# Designing a minibinder for NADH dehydrogenase [ubiquinone] 1 alpha subcomplex subunit 5

Target sequence: MAGLLKKTTGLVGLAVCESPHKRLRILYTKILHVVQQMPKSAAYRKYTEQITNEKLSMVKVESDVKKLEDQLQGGQIEEVILQAENELSWQEK

Starting binder sequence: GLSEEEKEAIYERMAEIVENAKPEKREEAEESAKTLREILEMAFGEGVVDLALEIFREFVKEFEQ

Predicted starting complex, target first:
């Protein structure tokens, strides 16, 4: 009986009972645990742990859903996707 | 979200980077790509991909060179 429930079709056993903050917190926590399975001597692991912890901290402290979305996505998800596609297209830079 | 073609392009780029990685980094690149693939699938499933794409960009930077 949370006053605001969001339904998700694929999460029958975890029916949406909380704000997007809970979903993001769970997602980033899972990502952190997966990153921690990498060899601890790898520089890549260290960087990804740092970035993941930073994002998780933002989710924990920012209560405004819209403000949090802006902070995490840098405005629009389409721009993040375009940057990734540029990395795919930049073959020799 | 990303189209299936865009997702597949990311996975293909990761495989290309592993295949071309310097010999001393190839094992680390393989393990990192497996981990990154799991991360990407989790993020794609939630429709929130910003962190996963940042991690992908770090993968490219670390292993492409």
């Amino acid at each position: 009986m949370a006053g605001l429930l969001k339904k998700t079709t694929g999460l029958v056993g975890l029916a949406v009972c909380e704000s997007p903050h809970k979903r993001l917190r769970i997602l980033y926590t899972k990502i952190l645990h997966v990153v921690q399975q990498m060899p601890k001597s790898a520089a890549y692991r260290k960087y990804t742990e740092q970035i993941t912890n930073e994002k998780l901290s933002m989710v924990k402290v920012e209560s405004d859903v819209k403000k949090l979305e802006d902070q995490l996505q840098g405005g629009q998800i389409e721009e993040v996707i375009l940057q990734a596609e540029n990395e795919l297209s930049w073959q020799e830079k | 979200g990303l189209s299936e073609e865009e997702k597949e392009a990311i996975y293909e780029r990761m495989a290309e980077i592993v295949e071309n990685a310097k010999p001393e980094k190839r094992e680390e690149a393989e393990e990192s790509a497996k981990t990154l693939r799991e991360i990407l699938e989790m993020a794609f499933g939630e429709g929130v991909v910003d962190l996963a794409l940042e991690i992908f960009r770090e993968f490219v930077k670390e292993f492409e060179q």

Every structure and every effect on binding described here is predicted by computation, not measured.

## Round 1: V48M and D50E

Problem: The starting binder is the first template, meaning the best design so far. How does it respond to V48M, in the loop before helix 3, together with D50E?

Solution: The pair is computed to be unfavorable, and the template stays. M48 touches target L24 and L27, as valine does. The longer E50 gives up aspartate's hydrogen bond to target Y28 and its contact with L72, lying against Q73 and V80 instead. That lost bond may matter, but other contacts shift too, and neither substitution is tested alone.

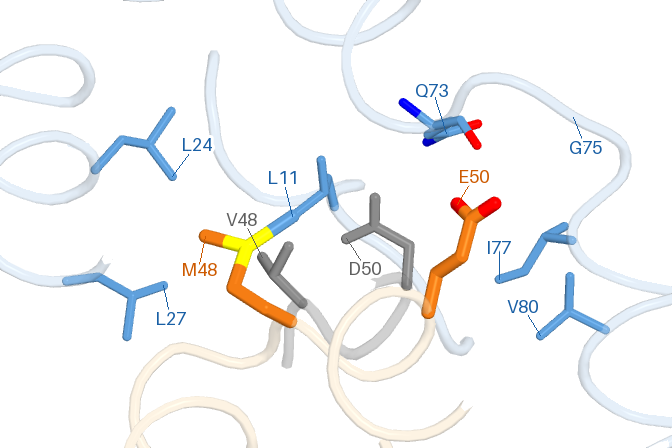
D50E and V48M, with old side chains in gray, new ones in orange, and target residues, including L24, L27, Q73 and V80, in blue. These views use one predicted model apiece and draw its polar contacts as dashes; some don't hold up in repeat predictions, and the text doesn't count them.

## Round 2: L51F

Problem: What happens when L51, in binder helix 3, becomes phenylalanine?

Solution: The variant ranks about level and is not adopted. Both side chains nestle among target Y28, I31, I51, T52 and K55, while binder V48 loses touch with target L24. This largely nonpolar site seems to have room for a ring without rewarding the ring alone.

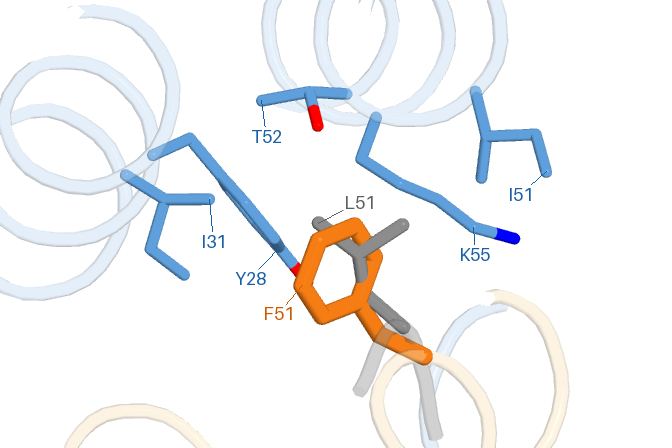
L51F among target Y28, I31, I51, T52 and K55.

## Round 3: M42Y

Problem: How does M42Y, in binder helix 2, affect predicted binding?

Solution: It is predicted to diminish binding and is dropped. Methionine lies across target K30, I31 and V34, whereas tyrosine keeps only K30 and adds L27. The salt bridge from binder E54 to target K55 also disappears. A flexible chain probably follows the nonpolar surface of I31 and V34 better than a rigid ring can.

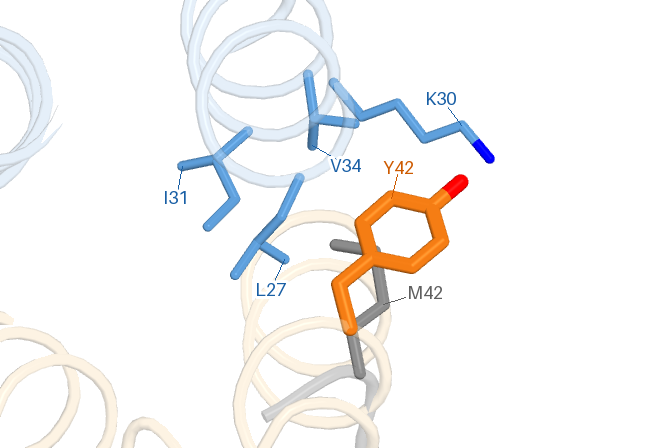
M42Y beside target L27, K30, I31 and V34.

## Round 4: V49L and F63M

Problem: Where does the binder rank with V49L and F63M, at opposite ends of helix 3?

Solution: It ranks lower, so both are discarded. L49 reaches target I77, where valine has no consistent partner, but M63 only grazes target Y44, against which phenylalanine rests. Binder E62 gains hydrogen bonds to the target backbone, while I55 loses its backbone hydrogen bond to target Y44 and E54 loses its salt bridge. Removing the ring is a plausible cause, though the pairing leaves this open.

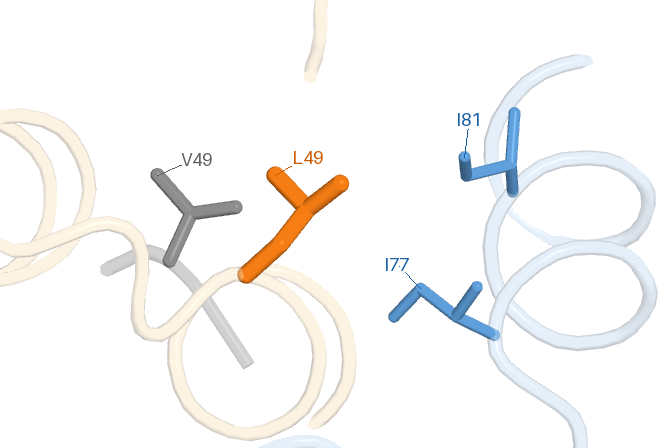
V49L with target I77 and I81.

## Round 5: R13Q

Problem: What follows from R13Q in binder helix 1?

Solution: The substitution is computed to be strongly unfavorable, and R13 stays. In the template, arginine leans on target L88. The variant has no reliably predicted placement, so its contacts cannot be read. Arginine's length or charge may help hold the arrangement, but that single contact hardly explains so large a drop.

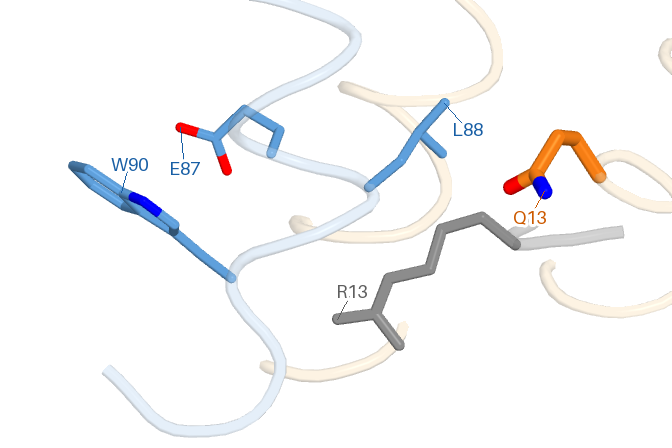
R13Q, laid onto the template's pose, near target E87, L88 and W90.

## Round 6: A43M

Problem: How does the binder fare when A43 in helix 2 grows into methionine?

Solution: A43M ranks lower and is set aside. Alanine only brushes target L27, while methionine reaches I31. Some contacts form elsewhere, but binder M42, V48 and L51 lose target V34, L24 and Y28, respectively. Methionine's long chain may win its own contact by displacing its neighbors.

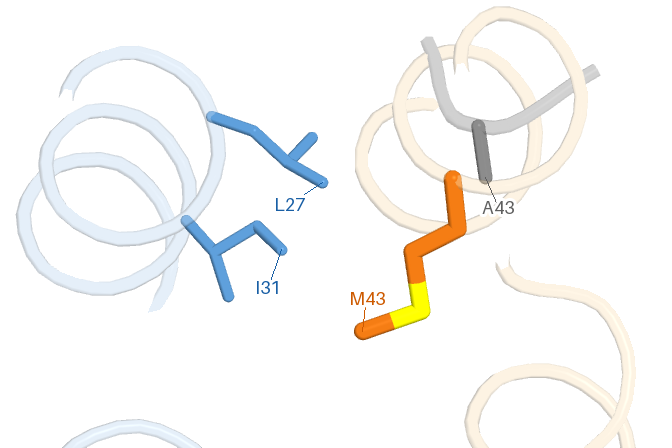
A43M with target L27 and I31.

## Round 7: L51F and I55L

Problem: What does L51F do when joined by I55L, a turn further along binder helix 3?

Solution: Together they are predicted to boost binding, and this design becomes the template. F51 keeps leucine's partners. L55 retains the backbone hydrogen bond to target Y44 and the contact with T48, but now rests against Y47 in place of Y44. The gain comes despite losses elsewhere, including binder E54's salt bridge.

Since L51F alone changes little, I55L appears to make the difference, though it may need F51 beside it. Leucine branches farther from the backbone than isoleucine, which could suit both the helix and this surface.

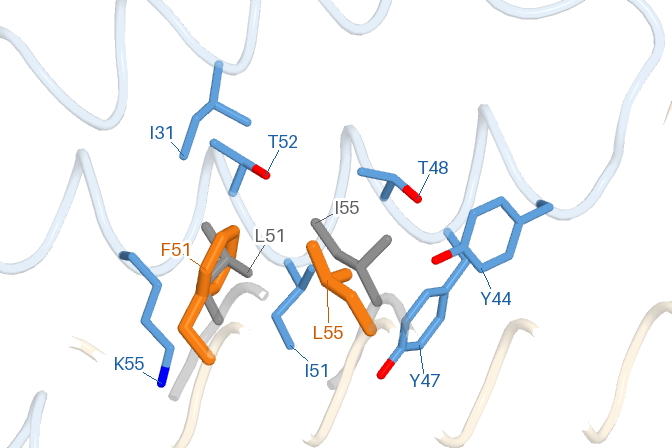
L51F and I55L with target residues including Y44, Y47, T48, I51 and T52.

## Round 8: F63N

Problem: What is the effect of F63N, near the binder's C-terminus?

Solution: The variant ranks far lower, and the template is unchanged. F63 lies against target Y44, whereas the asparagine variant cannot be placed with confidence. A small polar amide probably cannot replace the broad face that a ring offers to tyrosine, which also fits methionine's marginal contact in round 4.

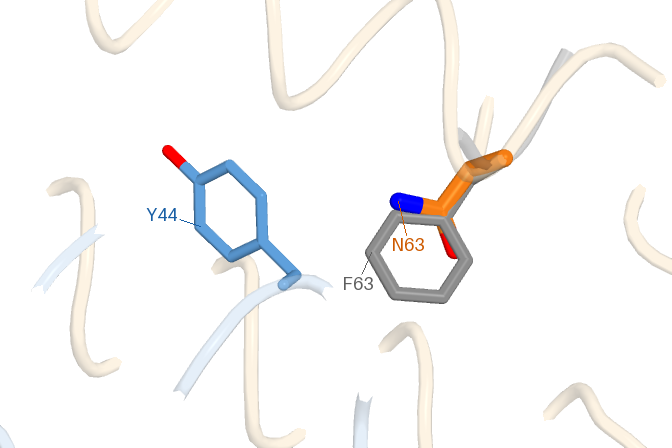
F63N, superimposed on the template's pose, beside target Y44.

## Round 9: E6K and R57K

Problem: What comes of two lysines, E6K in binder helix 1 and R57K in helix 3?

Solution: The pair is computed to be roughly neutral and is not carried forward. E6 has no consistent partner in this template, while K6 forms a salt bridge with target E85. K57 keeps arginine's hydrogen bond to target Q83 but loses the accompanying packing. The effects may cancel, or both may be small, since salt bridges exposed to water often contribute little.

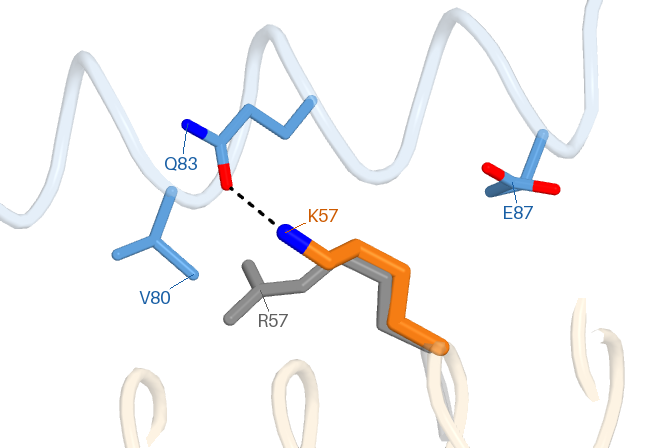
R57K near target V80, Q83 and E87.

## Round 10: L36Y and V49A

Problem: How does the template take L36Y in helix 2 combined with V49A in helix 3?

Solution: This combination is predicted to diminish binding sharply and is dropped. In this template, L36 touches target Y44 and V49 touches target I77. No dependable pose emerges for the variant. Tyrosine might crowd the space beside Y44, or alanine might leave a gap, but the two effects cannot be separated.

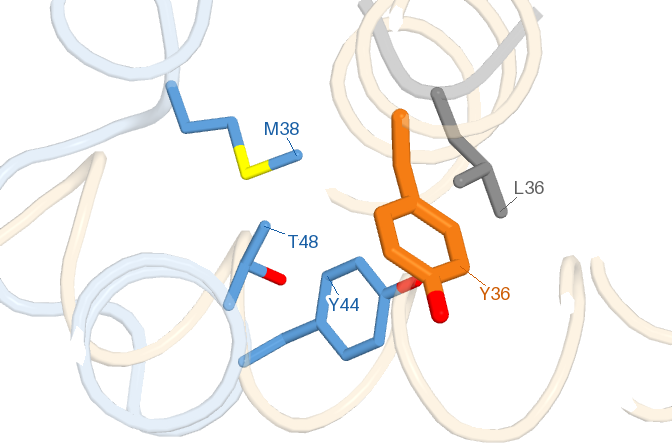
L36Y, laid onto the template's pose, with target M38, Y44 and T48.

## Round 11: E28L and F51Y

Problem: Where do E28L in binder helix 2 and F51Y in helix 3 leave the design?

Solution: It ranks far lower, so neither is kept. L28 touches target P39 and A42, as glutamate does. Y51 keeps its neighbors and forms a hydrogen bond to target T52, while binder V48 loses target L27. Such modest changes do not explain the size of the fall. Burying a hydroxyl may cost more than the new bond returns, but E28L could also be responsible.

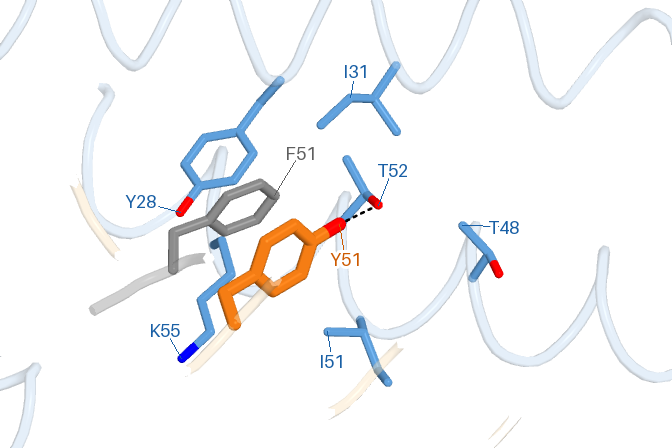
F51Y among target Y28, I31, T48, I51, T52 and K55.

## Round 12: A43L and E58Q

Problem: What results from A43L in binder helix 2 along with E58Q in helix 3?

Solution: The pair is computed to be favorable, and both enter the template. L43 settles against target L27 and I31, where alanine barely reaches L27. Q58 keeps glutamate's contacts with target Y44 and Y47, without the charge. Binder E54 regains its salt bridge to target K55 and E62 meets target Y44, although F51 loses target I31.

Compact leucine may fit where methionine does not in round 6, and a neutral amide may sit more easily against the tyrosines. Neither substitution can be credited alone.

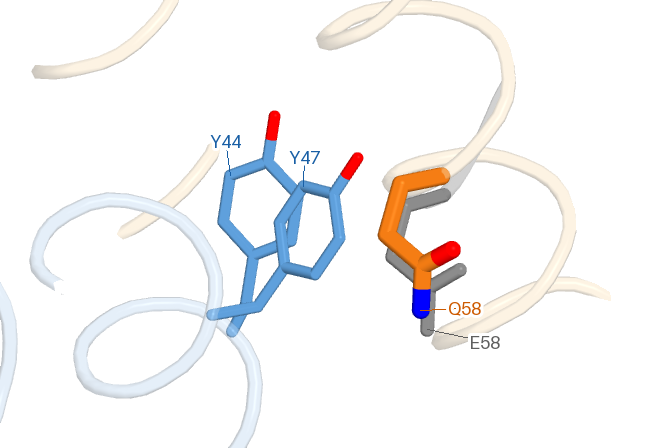
E58Q beside target Y44 and Y47.

## Round 13: F51H

Problem: How does histidine compare with phenylalanine at binder position 51?

Solution: F51H is predicted to diminish binding, so F51 remains. Histidine still touches target Y28, T52 and K55 and forms a hydrogen bond to T52, but it loses target I51. As with tyrosine, a bond to T52 comes with a poorer result, suggesting that nonpolar packing matters more here.

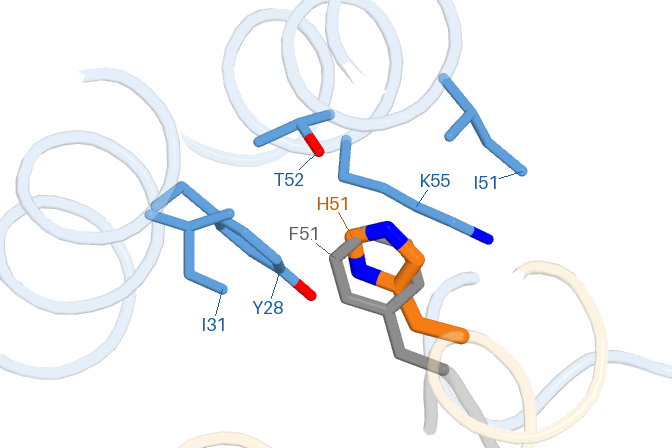
F51H surrounded by target Y28, I31, I51, T52 and K55.

## Round 14: L55A

Problem: What happens when L55 in binder helix 3 is trimmed to alanine?

Solution: The variant ranks lower, and leucine is retained. The backbone hydrogen bond to target Y44 survives, but the contact with Y47 goes. On helix 2, binder E31 loses target P39, and both I39 and M42 lose target V34. Leucine's bulk therefore seems to help seat the binder beyond its immediate surroundings.

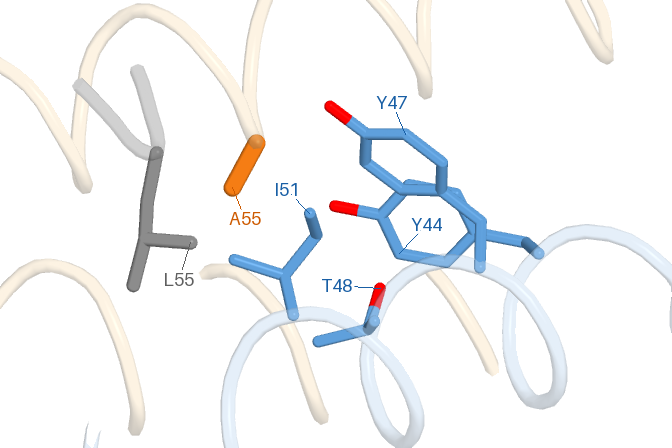
L55A with target Y44, Y47, T48 and I51.

## Round 15: A9R and V60P

Problem: What do A9R in binder helix 1 and V60P in helix 3 do together?

Solution: They are computed to be highly unfavorable and are discarded. In the template, A9 skims target L88 and V60 rests on target E87. The variant's position on the target is too uncertain to interpret. Proline lacks the backbone NH that a helix uses for hydrogen bonding, making it a likely cause, though a bulky arginine could also interfere.

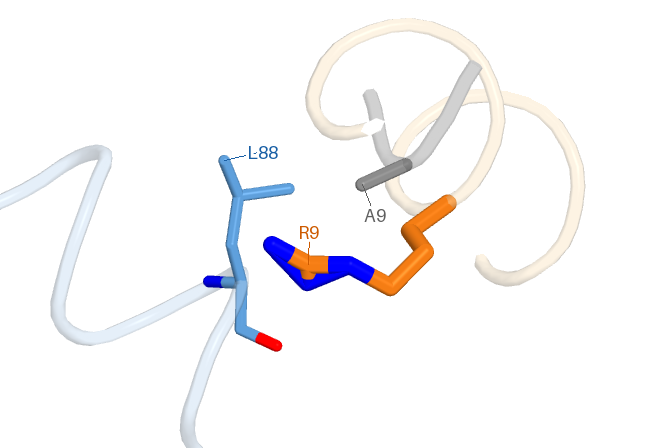
A9R, superimposed on the template's pose, next to target L88.

## Round 16: F63Y

Problem: What does adding a hydroxyl through F63Y do at the end of binder helix 3?

Solution: F63Y is predicted to boost binding and joins the template. Tyrosine lies against target Y44 just as phenylalanine does, and binder R57 stops packing against target Q83. No new hydrogen bond appears, so the contacts do not explain the gain. The ring is preserved, and its hydroxyl may be comfortable near water at the interface's edge.

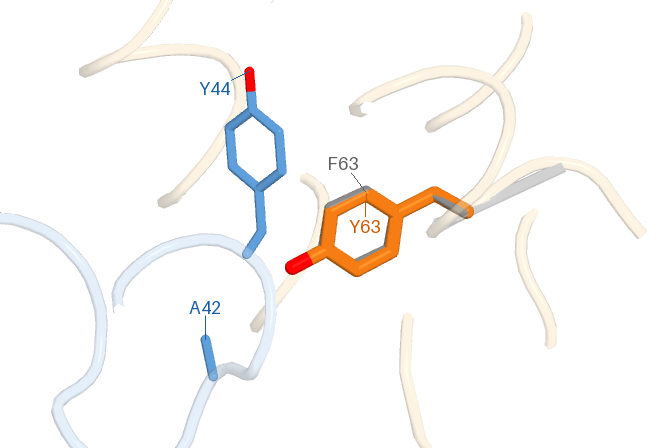
F63Y with target A42 and Y44.

## What this target wants from a binder

The best design overall comes from round 16. It carries A43L, L51F, I55L, E58Q and F63Y, ranks far higher than the starting binder, and has a confidently predicted interface.

Final binder sequence: GLSEEEKEAIYERMAEIVENAKPEKREEAEESAKTLREILEMLFGEGVVDFALELFRQFVKEYEQ

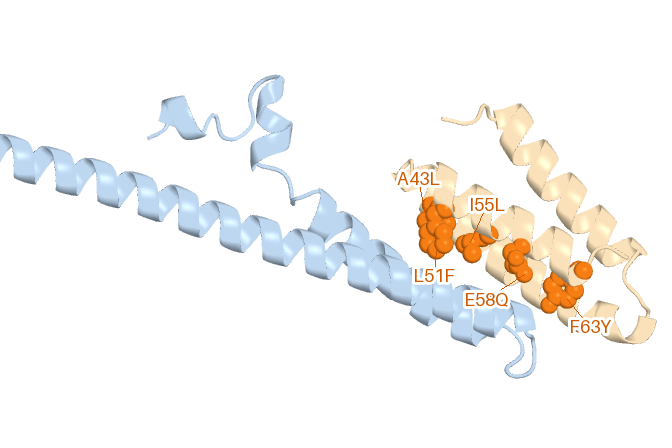
The final complex, with the target in pale blue, the binder in pale orange, and side chains that differ from the start as orange spheres.

The predictions favor a mostly nonpolar face built from binder helices 2 and 3. On helix 2, I39, M42 and L43 together cover target L27, I31 and V34. Methionine is preferred to tyrosine at 42, and leucine at 43 does well when paired with Q58.

On helix 3, position 51 favors a nonpolar side chain against target Y28, I51, T52 and K55. With phenylalanine there, leucine at 55 outranks both isoleucine and alanine. Target Y44 gathers binder L36, Q58, F59, E62 and Y63, and position 63 favors an aromatic ring, with tyrosine the best tried. Salt bridges link binder E46 to target R23 and binder E54 to target K55.

The predictions argue against polar rings at 51, methionine at 43, and removing the ring at 63 or the bulk at 55. They also favor keeping R13, although it makes no steady contact in the final complex, and, less certainly, avoiding proline within helix 3. An added hydrogen bond or salt bridge does not by itself assure better predicted binding.